# A nanobody against an ascorbate-specific PTS EIIA component

The site on this target, the ascorbate-specific PTS system EIIA component from Lacrimispora, posed a problem of mixed chemistry. Hydrophobic residues such as isoleucine and methionine, which favor burial, shared a surface with polar and charged ones, which need partners when water is displaced.

Target sequence: MSIINEKCIALRLDASDAQEGIVKAGQVLLQEGYIRQEYIDAMLKNFEKNGPYFAIAPGFAMPHARPEDGVIQSGISLITLKTPVPFGSSNDPVKLIMALATSSDNEHLEFMTKIAGILGKEQVIERLYQCMTADEAMSIINND

Starting nanobody (VHH): EVQLVESGGGLVQAGGSLRLSCVASGITSELDGAAWYRQPPGNERDWVATIFVTVTIYADSVKGRFTVSRDNAKNTLYLQMNSLEPEDTATYYCWDWASIIWGQGTLVTVSS

Backbone model:
Amino acid sequence: MSIINEKCIALRLDASDAQEGIVKAGQVLLQEGYIRQEYIDAMLKNFEKNGPYFAIAPGFAMPHARPEDGVIQSGISLITLKTPVPFGSSNDPVKLIMALATSSDNEHLEFMTKIAGILGKEQVIERLYQCMTADEAMSIINND
Amino acid sequence: EVQLVESGGGLVQAGGSLRLSCVASGITSELDGAAWYRQPPGNERDWVATIFVTVTIYADSVKGRFTVSRDNAKNTLYLQMNSLEPEDTATYYCWDWASIIWGQGTLVTVSS
Repeated sequence: MSIINEKCIALRLDASDAQEGIVKAGQVLLQEGYIRQEYIDAMLKNFEKNGPYFAIAPGFAMPHARPEDGVIQSGISLITLKTPVPFGSSNDPVKLIMALATSSDNEHLEFMTKIAGILGKEQVIERLYQCMTADEAMSIINND
Repeated sequence: EVQLVESGGGLVQAGGSLRLSCVASGITSELDGAAWYRQPPGNERDWVATIFVTVTIYADSVKGRFTVSRDNAKNTLYLQMNSLEPEDTATYYCWDWASIIWGQGTLVTVSS
């Protein structure tokens, strides 16, 4: 199974703030049956409680919650924002958001390993941001 | 129950070095995704570095001076801090991606 479903890629979205960005990244997973609404609510609650802890590289955020917060099956969404937005982090403004849902600790390691492979690619955040089609993004994620 | 305990903080002169440790207990997986944050006095918590399996990412302000490493056998995350500056004074926290929890923090004071 591919790490990311092509239908979970949504490029050049509008978002007015960090919360809207998180919601839109989560809605991609919700619409494709990976999570329940409660998971989006949990991601927003984690952001409010802990601040922008998931903004871990310049321009990049990876919001997530726990498996019991409403994960149906493990998956990742990828969205880009037409206009980057501040999350309140030294990594602002954020322009690429990857929402992560994992249904178990064992799957967590598998997904983290594949995400690490993506993040290790040269200039990958900017390259993904420049994508105009899901096929372009999938090529960078899977092949490079 | 997952717990993170930071240690290794203290008083050090500018130009000096410290090594911080973060020991995790109660985890069901290794510390595959973890991060260091710091909170300077009177300021908000700020990101320092992330380790994501084999990838490390650093804030510009610490690149070349700080190194994150991990010892999976001990469930321990390390932060090696070299060439310390007074601006590095802060309480340092580790954070676990899987459990979404923070440690209690360890204070680093860098005197001029």

All structures and effects of sequence changes were inferred from computational prediction, and none was measured. Numbering is sequential along each chain. Each variant was made from, and compared with, the best design so far, called the baseline. Changed residues always belong to the binder.

## CDR1 and CDR2 along the target's helix and loop

Thr28 in CDR1, which hydrogen-bonded to target Asp105, was changed to Tyr. Relative to the baseline, this did not appreciably alter the predicted association. The tyrosine found no steady partner, suggesting that the bond was dispensable.

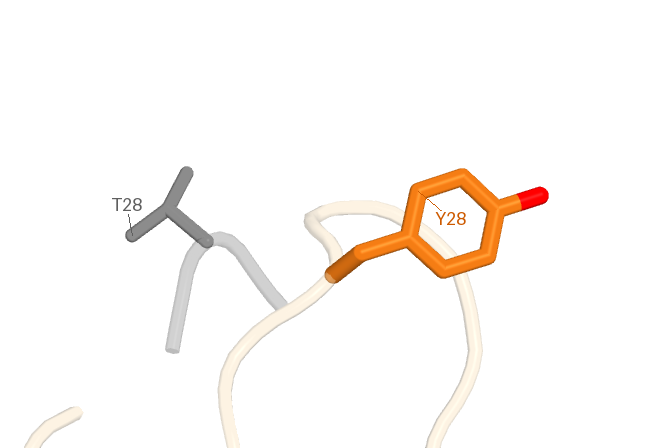
Thr28 to Tyr, with the old binder overlaid on the new pose, the old side chain gray and the new orange; target residues, blue in close-ups, are too distant to appear. Only one of the repeated predictions is pictured each time, with dashes for its possible hydrogen bonds; the text follows the consensus of the predictions, so the two can differ.

Asp32 in CDR1, against target Leu109, became Leu, and Ile100 in CDR3, against target Tyr53, His64, Ala65 and Arg66, became Val. Bearing both substitutions, the binder was predicted to bind less strongly. Leu32 still met Leu109, but Val100 retained only Arg66, so lost packing may have contributed.

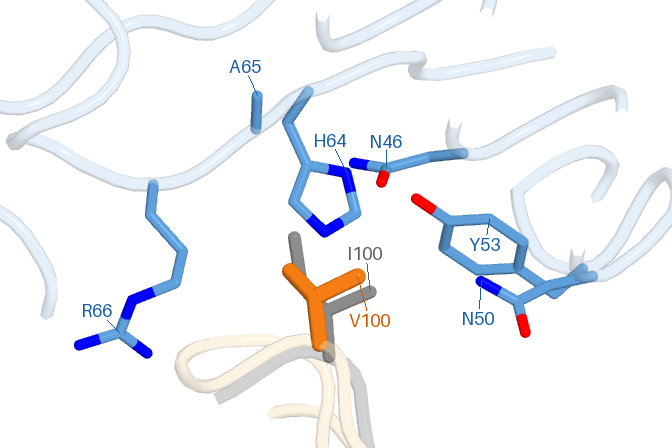
Ile100 to Val beside target Tyr53, His64, Ala65 and Arg66.

Val55 in CDR2, resting on target Ala116, was changed to Ala. Predicted affinity was compromised. Alanine still reached Ala116 but probably buried less hydrophobic surface.

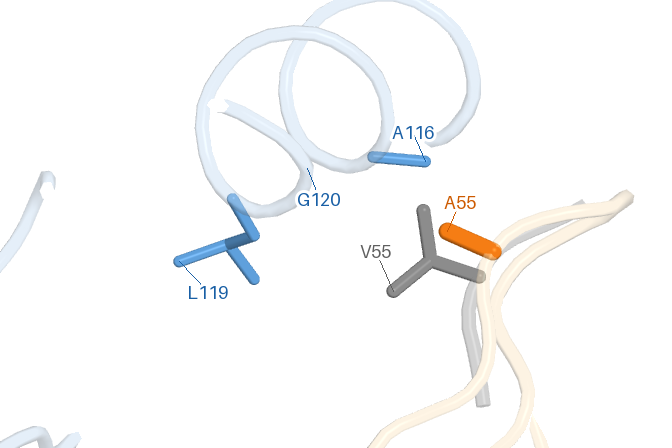
Val55 to Ala near target Ala116, Leu119 and Gly120.

Asp32, beside target Leu109, became Asn, while Thr50 in CDR2, on target Ile56, became Arg. The pair weakened the modelled association. Asn32 kept its contact, and Arg50 added a hydrogen bond to the backbone of target Ala55. However, binder Trp47 lost target Ile56 and Asn91, perhaps through crowding by the long arginine.

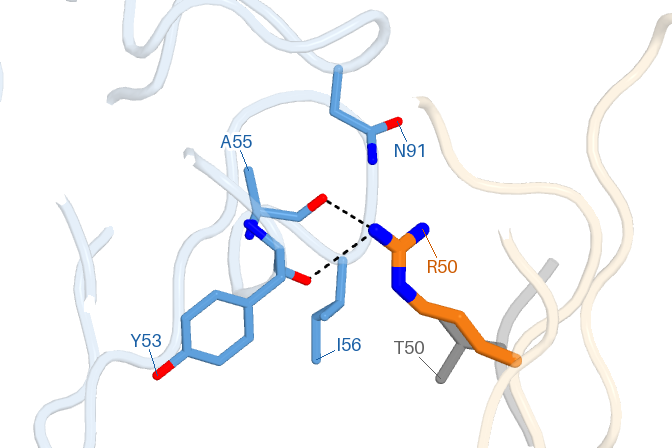
Thr50 to Arg near target Ala55, Ile56 and Asn91.

Phe52 in CDR2 lay against target Ile56, Met62, Met112, Ile115 and Ala116, and Trp95 in CDR3 against target Tyr53. With these changed to Leu and Val, respectively, the binder was expected to bind about as strongly. Leu52 kept only Met112 and Val95 had no steady contact, so the contacts did not explain this tolerance.

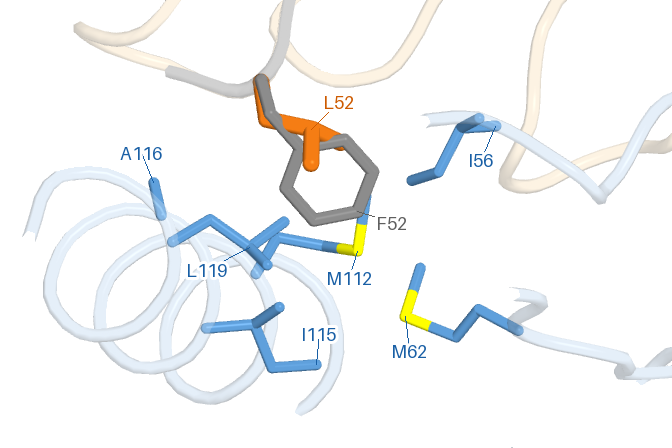
Phe52 to Leu among target Ile56, Met62, Met112 and Ala116.

Thr50, packed on target Ile56, was changed to Ser. Predicted affinity was essentially unaltered. Serine only grazed Ile56, implying that the threonine methyl group contributed little.

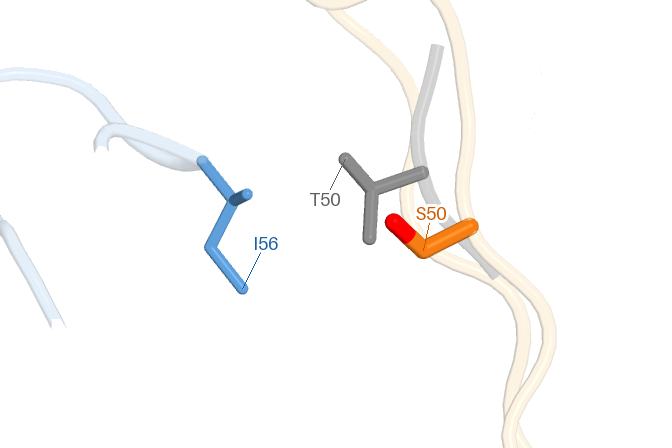
Thr50 to Ser beside target Ile56.

Phe52, in the hydrophobic patch around target Met112, became Ile. Alongside it, Ala98 in CDR3, which touched target His108 and bonded through its backbone to target Arg66, became Tyr. Together they strengthened the predicted association, and this variant became the baseline. Ile52 packed on Met112 and Ala116. Tyr98 kept the earlier contacts, packed on target Arg66, Pro67 and Asp105, and hydrogen-bonded to the Asp105 backbone. Binder Asp32 also gained bonds to His108 and the backbone of target Leu109. The tyrosine's reach was a plausible cause, but neither change was tested alone.

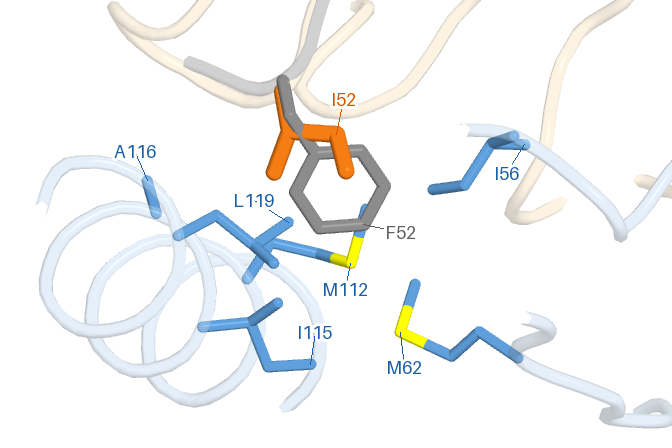
Phe52 to Ile among target Ile56, Met62, Met112 and Ala116.

Glu30 in CDR1, which grazed target Leu109, became Phe, and Val53 in CDR2, on target Met112 and Thr113, became Ala. This binder was predicted to bind less strongly. Phe30 found no steady partner and Ala53 only brushed Thr113 and Ala116, so hydrophobic cover was probably lost without compensation.

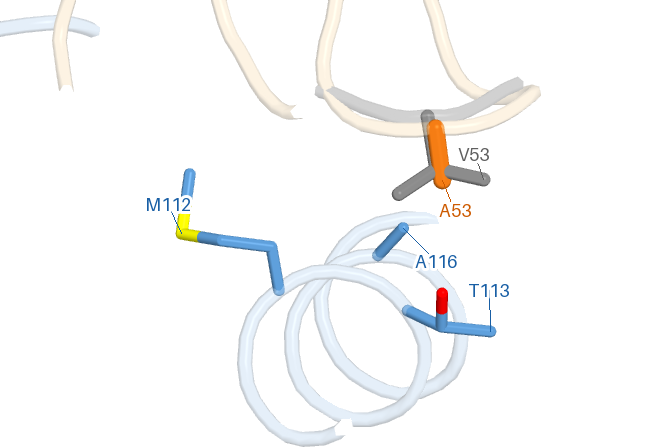
Val53 to Ala near target Met112, Thr113 and Ala116.

Asp32, bonded to target His108 and the Leu109 backbone, was changed to Glu, and Val55, on target Ala116, to Ala. Computed affinity fell. Glu32 kept the histidine bond but not the backbone bond, while Ala55 still touched Ala116. The alanine had been unfavorable alone and might have accounted for the decline.

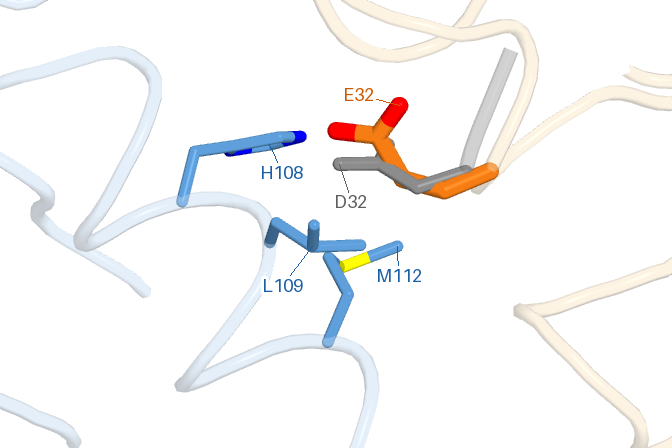
Asp32 to Glu beside target His108, Leu109 and Met112.

## CDR3 at the polar margin

Val55, on target Ala116, became Ser, and Ile100, against target Asn46, His64, Ala65 and Arg66, became Val. These changes weakened the predicted association. Ser55 hydrogen-bonded to the Ala116 backbone, while Val100 lost His64 and Ala65. The new bond apparently did not offset the smaller nonpolar surface.

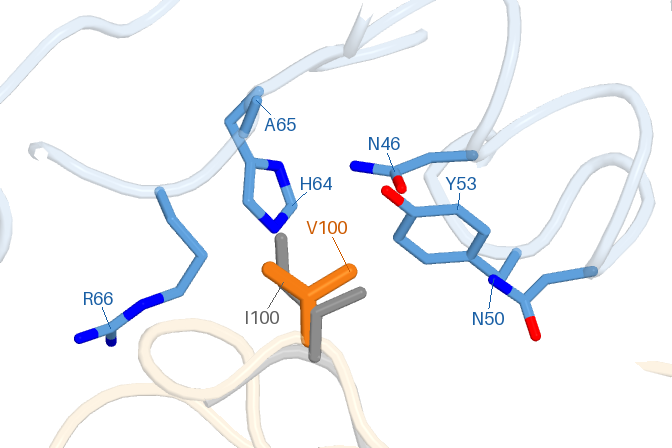
Ile100 to Val near target Asn46, His64, Ala65 and Arg66.

Ile100, with those same partners, was changed to Glu. The binder was predicted to bind more strongly, and the change was carried into the baseline. Glu100 packed on target Asn46 and Asn50 and hydrogen-bonded to Asn50, suggesting that a long polar side chain suited these amides. Binder Trp47 also gained contacts with target Ala57, Pro58 and Ser90.

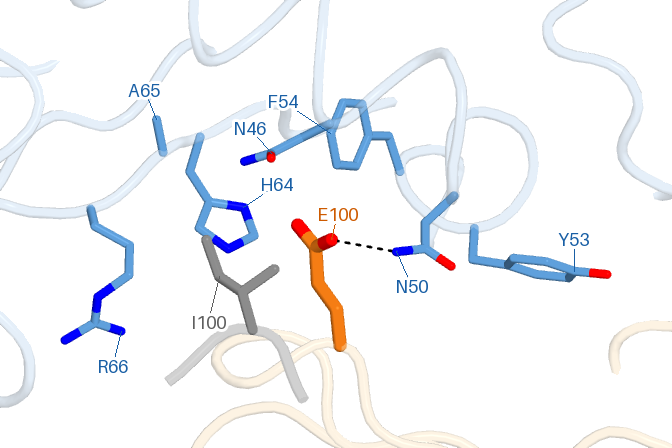
Ile100 to Glu near target Asn46, Asn50 and Arg66.

## The central contacts and their flanks

Asp32, bonded to target His108 and packed on Leu109 and Met112, became Tyr, while Ile57 in CDR2, on target Ala57, became Phe. Predicted affinity was severely compromised. Tyr32 bonded to the Leu109 backbone instead of His108, and Phe57 additionally reached target Leu119. Binder Trp47 lost its recently gained contacts, so the larger rings may have disturbed the fit.

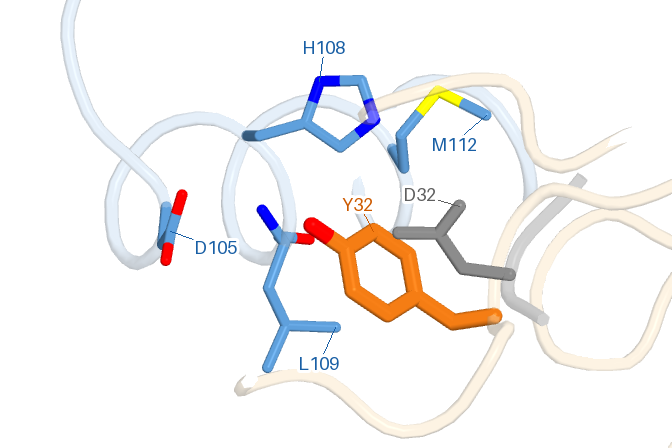
Asp32 to Tyr beside target His108, Leu109 and Met112.

Trp97 in CDR3 packed on target Met62, His64, Leu100, His108 and Met112, hydrogen-bonded to the Met62 backbone, and bonded through its own backbone to His64. Changing it to His greatly weakened the modelled association. Histidine retained only the His64 contacts. Its polar ring may have been poorly accommodated here, although lost packing need not have been the cause.

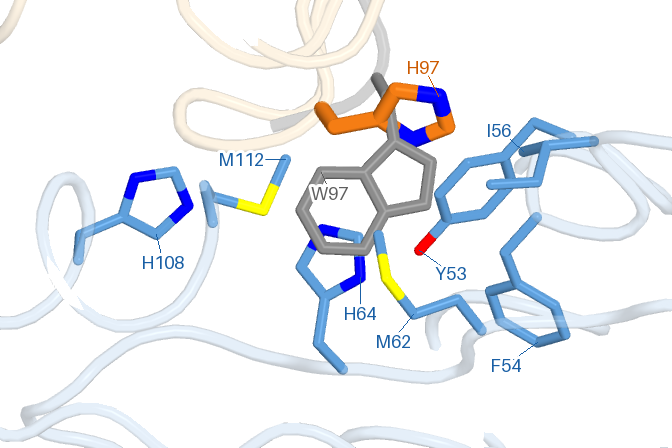
Trp97 to His among target Met62, His64, His108 and Met112.

Gly33 in CDR1, which barely reached target Met112, was changed to Asp. The binder was expected to bind far less strongly. The pose shifted, with Asp33 packing on Met112 and bonding to target His108 while binder Asp32 lost both partners. There was probably little room for a charged side chain.

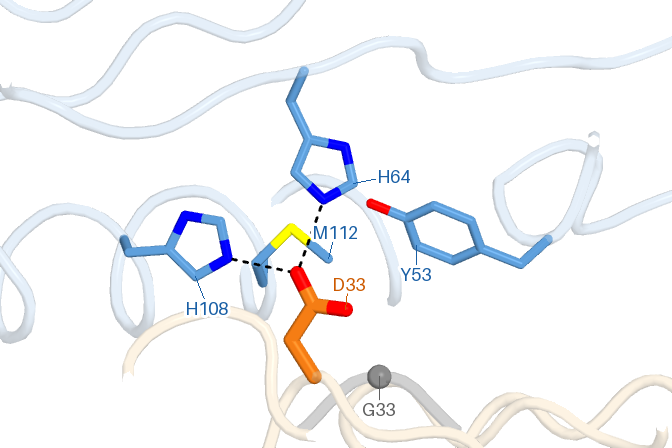
Gly33 to Asp near target His108 and Met112.

Tyr98, now packed only on target His108, and Glu100, bonded to target Asn50, were both changed to Asp. Predicted affinity dropped sharply. Asp98 lay close to target Asp105, where like charges would be expected to repel. The shorter Asp100 bonded to target Asn46 and Tyr53 instead of Asn50. Either change could have contributed.

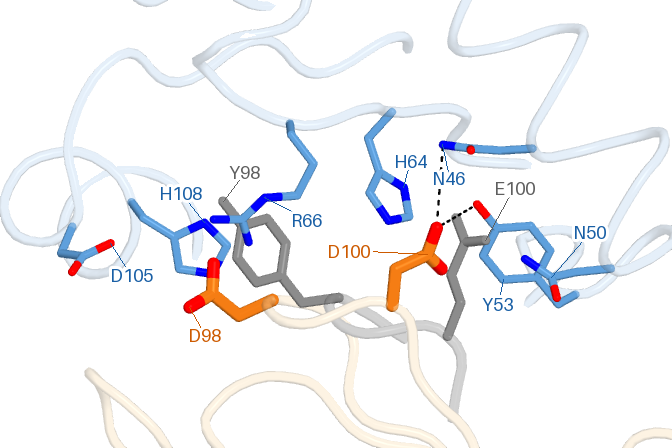
Tyr98 to Asp and Glu100 to Asp near target Asn46, Asn50, Tyr53, Asp105 and His108.

Glu100, against target Asn46 and Asn50, was changed to Val. This weakened the predicted association. Valine only skimmed its neighbors and could not replace the side-chain hydrogen bond, supporting a role for reach and polarity.

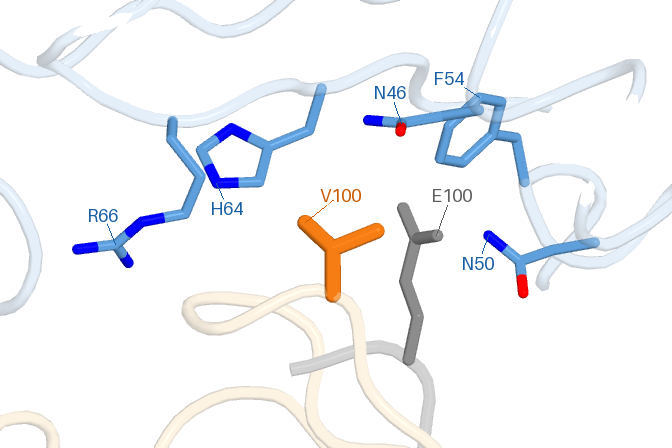
Glu100 to Val near target Asn46, Asn50, His64 and Arg66.

Thr54 in CDR2, which had no steady target contact, was changed to Asp. The binder was predicted to bind much less strongly. Asp54 had no steady partner either, so direct contacts offered no explanation. Binder Thr50 lost its bond to the backbone of target Ile56, possibly reflecting an altered loop conformation.

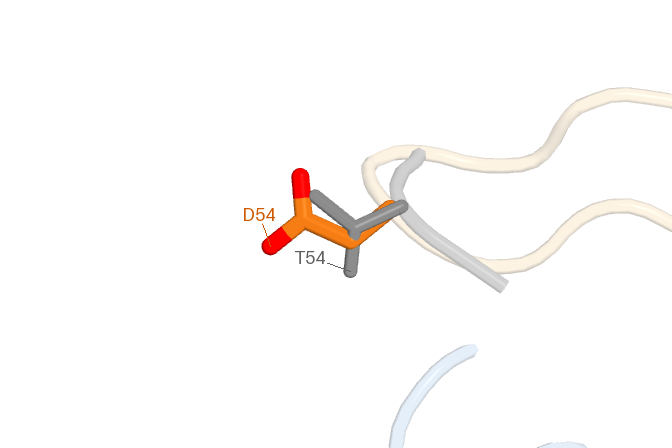
Thr54 to Asp, with no target residue close enough to be drawn.

Trp97, packed among target Met62, His64 and their neighbors, was changed to Thr. Predicted affinity was about the same. Threonine kept only the backbone bond to His64, while binder Tyr37 and Trp47 gained bonds to the backbones of target Tyr53 and Ile56. The large ring thus appeared dispensable, and the contacts did not explain why histidine fared so much worse.

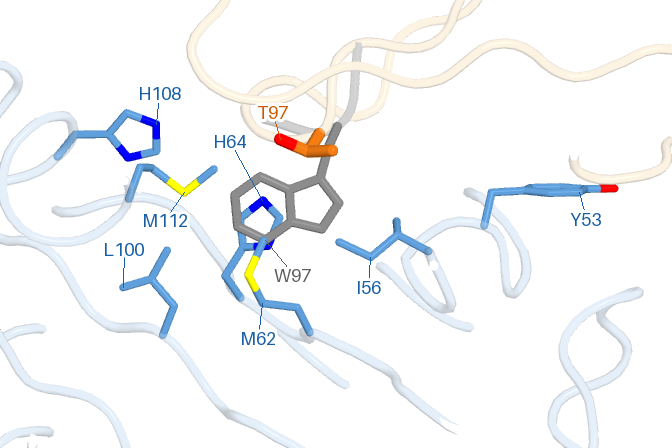
Trp97 to Thr among target Met62, His64, Leu100 and Met112.

## The interface as a whole

The best design carried Phe52 to Ile, Ala98 to Tyr and Ile100 to Glu. Its interface was modelled with confidence, and its predicted binding was far stronger than that of the starting nanobody.

Final sequence: EVQLVESGGGLVQAGGSLRLSCVASGITSELDGAAWYRQPPGNERDWVATIIVTVTIYADSVKGRFTVSRDNAKNTLYLQMNSLEPEDTATYYCWDWYSEIWGQGTLVTVSS

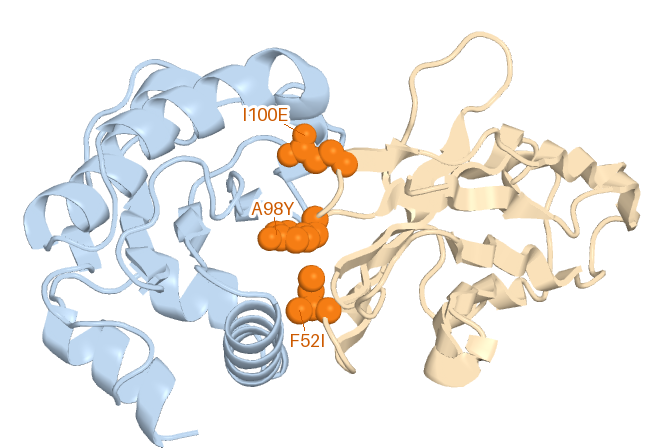
The final complex, with the target pale blue, the binder pale orange and the side chains that differ from the start as orange spheres.

The predictions favored medium-sized hydrophobic side chains in CDR2, with Ile52, Val53 and Val55 covering the target helix around Met112 and Ala116; support was clearest for Val55. In CDR3 they favored a long polar Glu100 reaching target Asn50, and Tyr98 against target His108, although the tyrosine's benefit was inseparable from that of Ile52. Binder Asp32 bonded to His108, and every replacement fared worse, but always alongside another change. Binder Tyr37, Trp47 and Trp102 supplied framework contacts that were never varied. Trp97 filled the center, yet threonine served about as well.

On the binder, the predictions disfavored Ala at 55, Val at 100, His at 97, and Asp at 33 or 54. Paired changes also cautioned against Arg at 50, larger rings at 32 and 57, and an acidic residue at 98 facing target Asp105.